Student: How does a binder grip a helical surface where greasy side chains lie among polar and charged ones? That is the problem posed by this site on a SpoIIAA-like protein from Reichenbachiella.

The target: MKTLFEAEDAIFQFDEDNTTFQFGWKGTVGLASMQKIMRMASEIANAHENVHWLVDRRALEGYDAECRIWIKNDFVNKEGKEMILKIDKIAVLESESPIATIASNVLAEAIKKVNPSIESKTFDYTQPASNWLAGIIVEEPVIEKKSKLRKLFGKK

The starting minibinder, 63 residues long: MKEKFTENEIKFAKRVYSILQNGVNLTDDDLREIAKEYGAHTPEQFKEMVRKTSKYSELFKTN

Structure prediction before any mutation:
Amino acid sequence: MKTLFEAEDAIFQFDEDNTTFQFGWKGTVGLASMQKIMRMASEIANAHENVHWLVDRRALEGYDAECRIWIKNDFVNKEGKEMILKIDKIAVLESESPIATIASNVLAEAIKKVNPSIESKTFDYTQPASNWLAGIIVEEPVIEKKSKLRKLFGKK
Amino acid sequence: MKEKFTENEIKFAKRVYSILQNGVNLTDDDLREIAKEYGAHTPEQFKEMVRKTSKYSELFKTN
């Protein structure tokens, strides 16, 4: 795993073994960081058939408006389209901030409009998200011989 | 669509989206104060209003 960008508002890492882009958003994400990260991700994606996204929103408070506008209007259906079409799965570590959640869902809908085949799933912690992205089977069939935690989640 | 939106829920979602699209950043406290103007006076009402807004980016297709 390599850290390719790090700033006060964002970290971007690439897990080459699992072809996974890892985005860590912190505070209010600005346009400069978003553009840099998304352009790097697009260039890397050119060398791969498919990519996975792990999006850590746990420290996210929001995005600058120009960041949101750029993603929707200028990136996902334009310069970023080829990368968006290569996304198989998006795992999300959810923000506790309601406004961050609303803003992120607006962006997620723009992405899924470009590529409706994307599977997405929300997790509380990194390990389950990484396992799901890697296709590691975590005994979740209702008949499964499983951990008590999996059964308790299924009842919740 | 099985889920119904009240008039106030629609107005809230439209106002929040408009503010975000016009280059204004909102805090969670700001969002809660706006939600009160649209009838979300309890934590449960606020959570439900946010849930509908965040899961329903197609509010403009509801009507």

Tutor: Covering nonpolar surface releases ordered water, but burying a polar group without a partner costs energy. Here the binder's three helices meet target P98, I99, I102 and V106, which are bordered by S97, N105, R68 and E109. All the structures and effects we discuss are computational predictions, judged at the interface rather than measured.

Student: What does T53->K do in the binder's third helix?

Tutor: It scores below the starting design. T53 rests against target I102, whereas the lysine variant cannot be placed reliably on the target. A long, charged side chain may be a poor neighbor for that isoleucine.

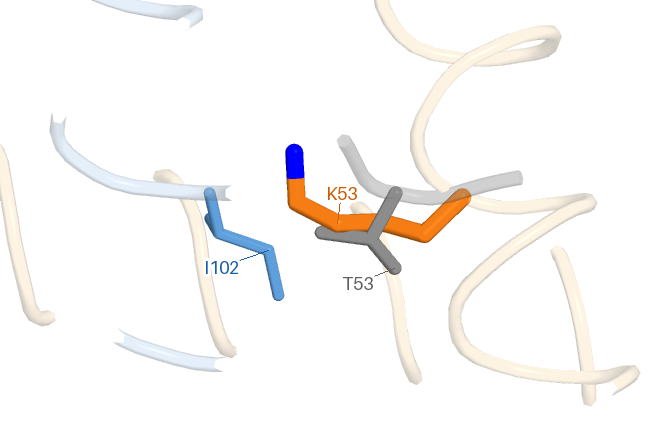
T53->K beside target I102, with the old side chain gray, the new one orange and target residues blue. These views use one predicted model apiece and draw its polar contacts as dashes; the text counts only contacts that most of the models share.

Student: And F46->Y in the same helix?

Tutor: It is predicted to be tolerated, with no clear gain. Phenylalanine lies against target P98, which tyrosine only grazes. Binder D28 also loses P98, while Y17 gains a hydrogen bond to target N105 and L20 reaches target V106, so the changes may cancel.

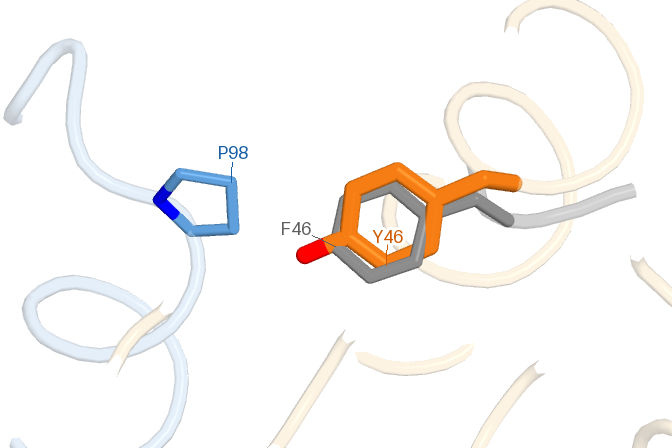
F46->Y with target P98.

Student: What about R51->K?

Tutor: It scores level with the start. Both side chains are positive, and neither keeps a consistent contact with the target from this spot on helix 3.

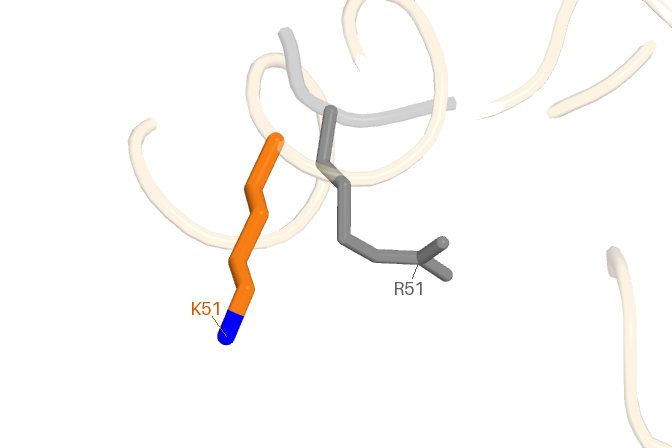
R51->K, with no target residue near enough to draw.

Student: Further along that helix, how does S57->K fare?

Tutor: Predicted binding is essentially unchanged. Serine sits against target E109. Lysine could in principle form a salt bridge there, but it finds no lasting partner.

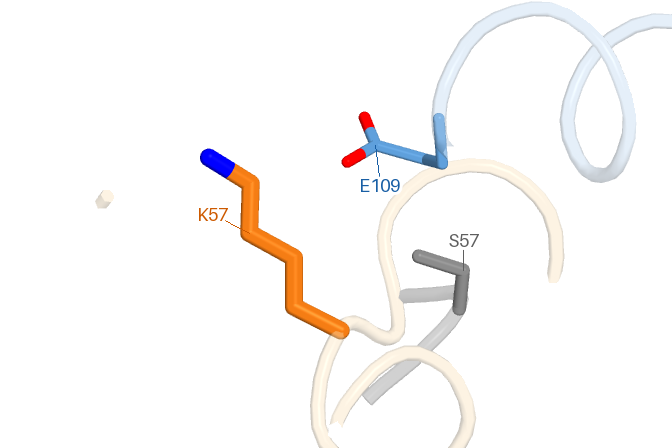
S57->K with target E109.

Student: What happens with L26->E, in the loop after helix 1?

Tutor: This mutation is predicted to be tolerated. Leucine leans on target I99, glutamate hardly reaches it, and binder L31 loses target I102. The contacts don't explain why those losses cost so little.

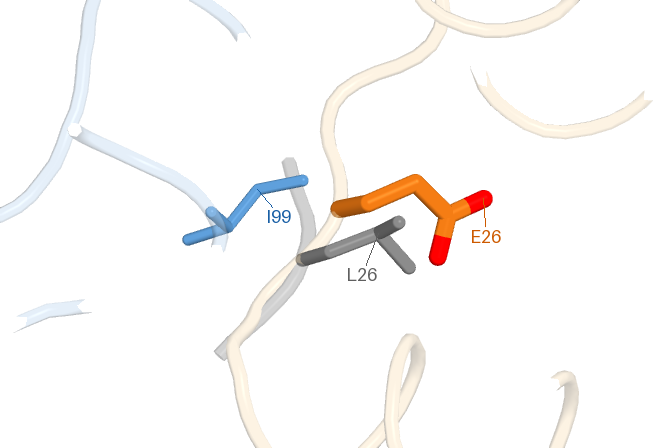
L26->E with target I99.

Student: And L26->M together with S57->R?

Tutor: The pair scores about the same as the start. Methionine keeps leucine's contact with target I99, while arginine only brushes target E109, where serine was packed. Neither positive residue tried at 57 shows a benefit from the nearby acid.

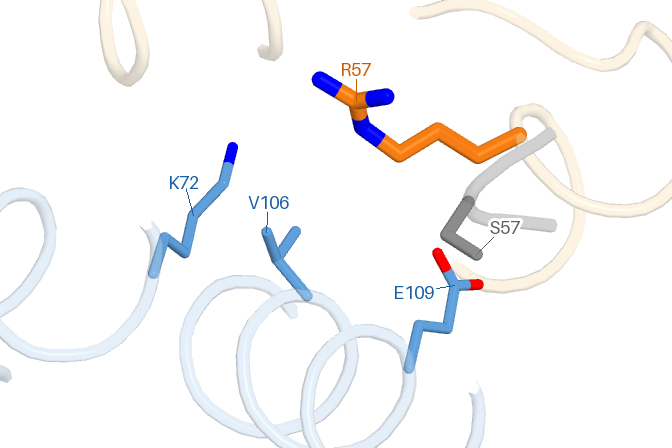
S57->R with target K72, V106 and E109.

Student: How about L31->I in helix 2, with K55->S in helix 3?

Tutor: Together they are predicted to impair binding, so the start remains the best design so far. L31 nestles among target P98, I99 and I102, while K55 just skims target N105. The variant has no dependable bound structure. Altered branching at 31 is a plausible cause, but the two mutations aren't separated.

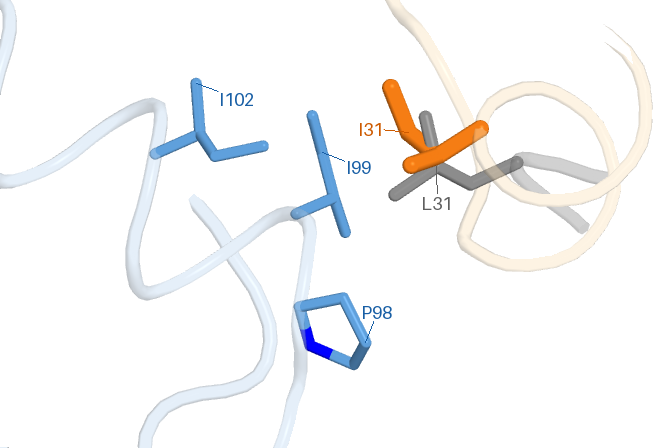
L31->I with target P98, I99 and I102.

Student: What does S57->I do?

Tutor: It scores above the start and becomes the best design so far. Isoleucine keeps the contact with target E109 and adds V106, although a backbone hydrogen bond between binder S54 and target N105 is lost. Extra nonpolar surface against the target helix probably outweighs that loss.

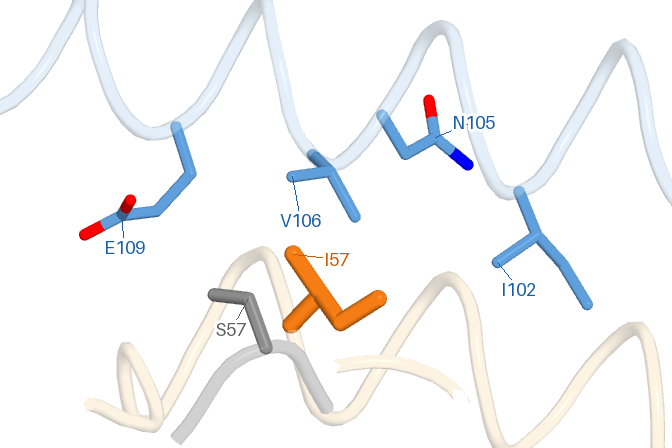
S57->I with target I102, N105, V106 and E109.

Student: With I57 in place, what about L31->M?

Tutor: That is predicted to be severely damaging. Leucine's fit against target P98, I99 and I102 gives way to a complex too uncertain to interpret. Methionine is also hydrophobic, so shape seems to matter here as well as greasiness.

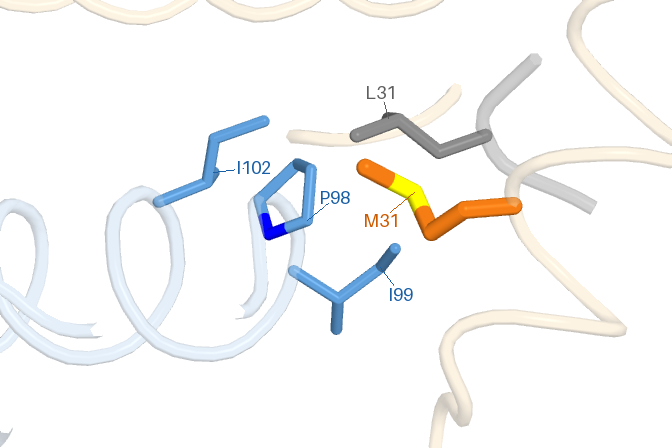
L31->M with target P98, I99 and I102.

Student: And Y17->M in helix 1, combined with N25->K in the following loop?

Tutor: This variant scores far below the best design so far. Beforehand, Y17 touches target V106 and N25 hydrogen bonds to target R68; afterwards, the binder's placement is unclear. Lysine might repel that arginine, but losing the aromatic ring could also be responsible.

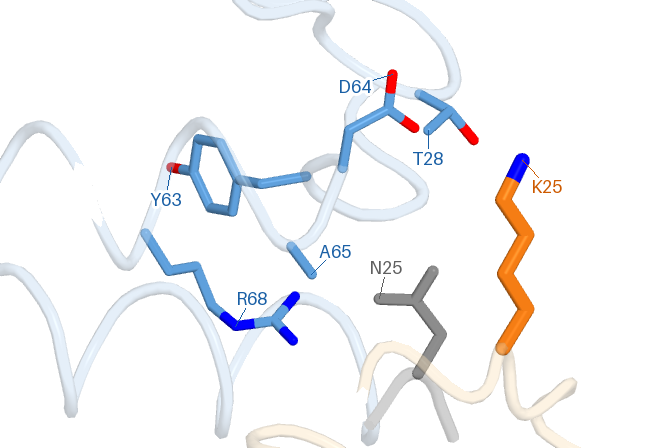
N25->K with target T28, Y63, D64, A65 and R68.

Student: What comes of S54->N in helix 3, with K61->G in the tail?

Tutor: They are predicted to improve binding greatly, and both are carried forward. Asparagine hydrogen bonds to target N105, as serine does, and also reaches I102. Glycine gives up lysine's contact with target K113 and most of that with E109. The added packing at 54 may help, as may a freer tail, but neither mutation can be credited alone.

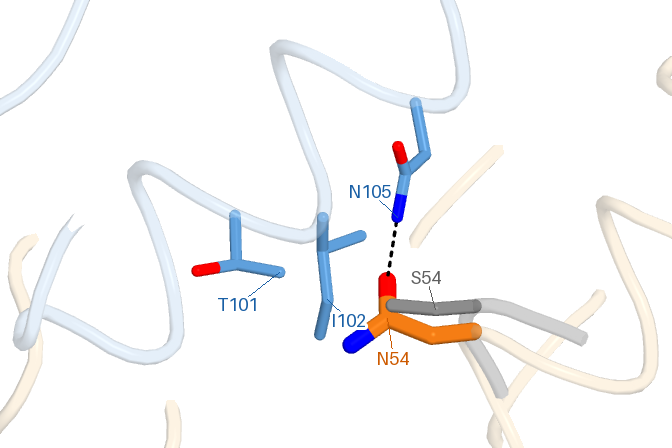
S54->N with target T101, I102 and N105.

Student: How does D28->N in helix 2 compare?

Tutor: It is predicted to be advantageous and joins the best design so far. Both side chains hydrogen bond to target S97 and the backbone of I99, and both lie against P98 and I99. The amide probably preserves those bonds while costing less than a charged carboxylate to strip of water.

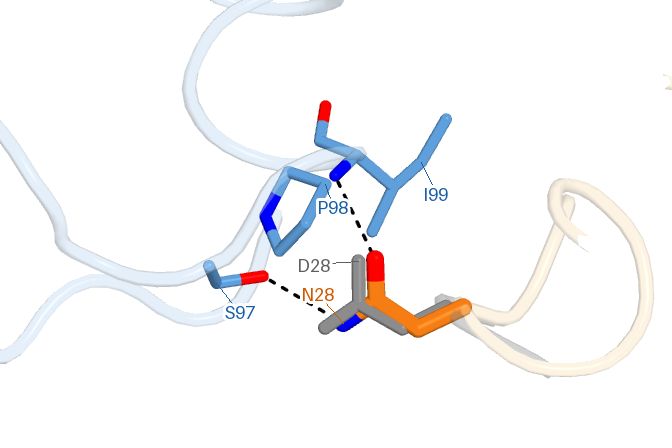
D28->N with target S97, P98 and I99.

Student: On that background, what does F46->W do?

Tutor: It scores below the best design so far. Either ring meets target P98, but with tryptophan, binder V16, L20 and L31 all lose target I102. New contacts with target V106 and K72 apparently don't compensate. The larger ring may nudge the binder off I102.

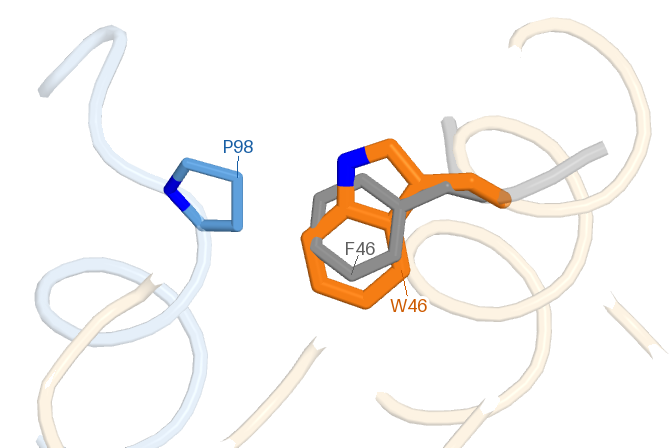
F46->W with target P98.

Student: What about N28->M?

Tutor: Methionine is predicted to impair binding sharply. It still covers target P98 and I99, but the hydrogen bonds to S97 and the I99 backbone disappear. Binder L20 also loses target I99, and L31 loses I102. Those bonds seem to position the surrounding nonpolar contacts.

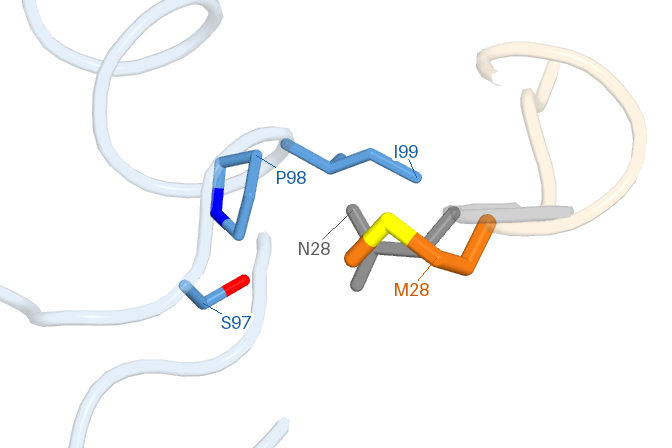
N28->M with target S97, P98 and I99, the old binder laid onto the new pose.

Student: And L20->M in helix 1?

Tutor: This one is predicted to be damaging. The backbone hydrogen bond to target R68 survives, as does contact with A103, but methionine leans on R68 instead of I99 and I102. Binder Y17 also replaces Q21 against target V106. Leucine's forked end probably covers the two isoleucines better.

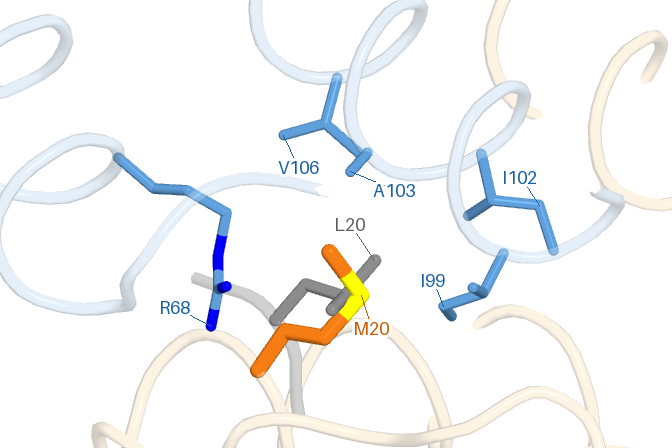
L20->M with target R68, I99, I102, A103 and V106.

Student: How does L31->Y fare?

Tutor: It scores far below the best design so far. Of leucine's target partners, tyrosine keeps I99 and loses P98 and I102. Binder L20 and L26 come away from I99, while Y17 gains a hydrogen bond to target K72. This rearrangement suggests that the ring doesn't fit the space leucine fills.

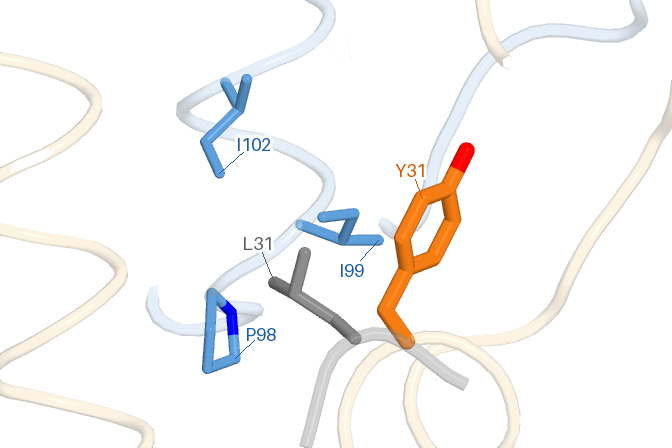
L31->Y with target P98, I99 and I102.

Student: What happens with N28->E?

Tutor: Glutamate is predicted to be highly damaging. It retains only the contact with target P98, losing the hydrogen bonds to S97 and the I99 backbone. Aspartate makes both with the same charge, so the extra length is the likely problem.

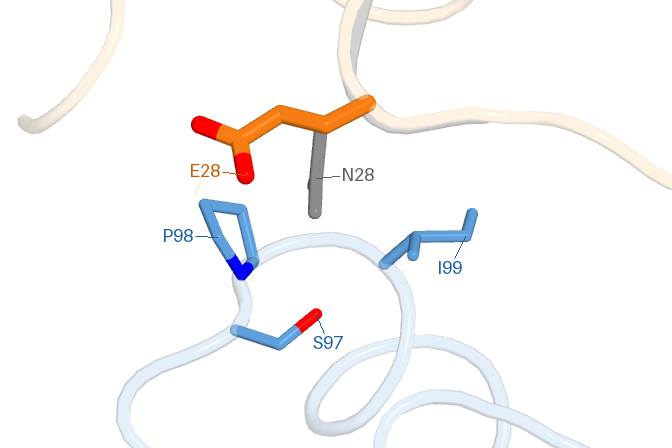
N28->E with target S97, P98 and I99.

Student: And I57->N?

Tutor: The variant scores below the best design so far. Isoleucine here lies along target N105 and E109. Asparagine keeps E109 and hydrogen bonds to the N105 backbone, while binder Y17 takes over target I102 and V106 from L20 and Q21. A new hydrogen bond apparently doesn't repay the loss of isoleucine's packing.

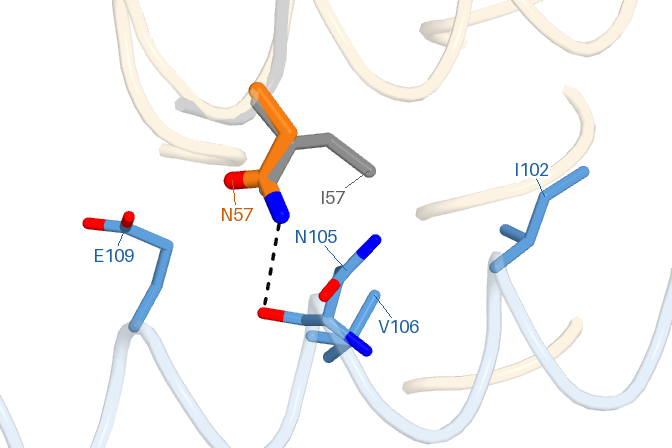
I57->N with target I102, N105, V106 and E109.

Student: What about V50->L with N54->W, both in helix 3?

Tutor: The combination is predicted to impair binding severely. V50 fits against target P98 and I102, and N54 hydrogen bonds to target T101 and N105. With both enlarged, no trustworthy arrangement emerges. Crowding or lost hydrogen bonds could explain it, and either mutation could be to blame.

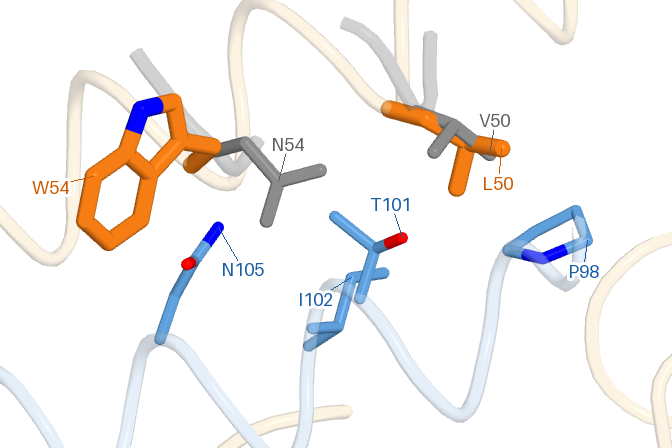
N54->W and V50->L with target P98, T101, I102 and N105.

Student: Which design comes out best overall?

Tutor: The one carrying D28->N, S54->N, S57->I and K61->G. It scores far above the start, and its interface is predicted with confidence.

Its sequence: MKEKFTENEIKFAKRVYSILQNGVNLTNDDLREIAKEYGAHTPEQFKEMVRKTNKYIELFGTN

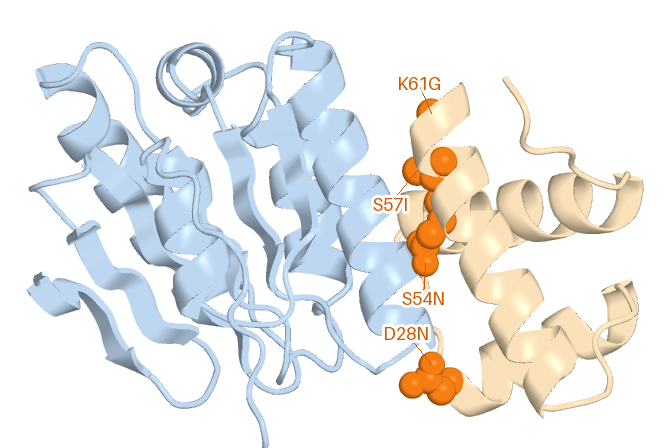
The whole final complex, with the target pale blue, the binder pale orange and side chains that differ from the start as orange spheres.

Student: So what does this target want from a binder?

Tutor: The predictions favor closely fitted nonpolar side chains over target P98, I99 and I102. Leucine is preferred at binder positions 31 and 20, supported by V16, F46, V50 and T53. Further along the target helix, isoleucine suits binder position 57 better than the polar residues tried.

Around that patch, they favor short, neutral hydrogen bonding groups. Binder N28 pairs with target S97 and the I99 backbone, and N54 pairs with target T101 and N105, though its benefit is seen only alongside G61. Binder N25 and backbone bonds from L20 and V24 hold target R68.

Binder positions 26 and 51 tolerate the changes tried. The predictions argue against longer side chains at 28, methionine at 20 or 31, tyrosine at 31, tryptophan at 46, lysine at 53, and enlarging 50 and 54 together.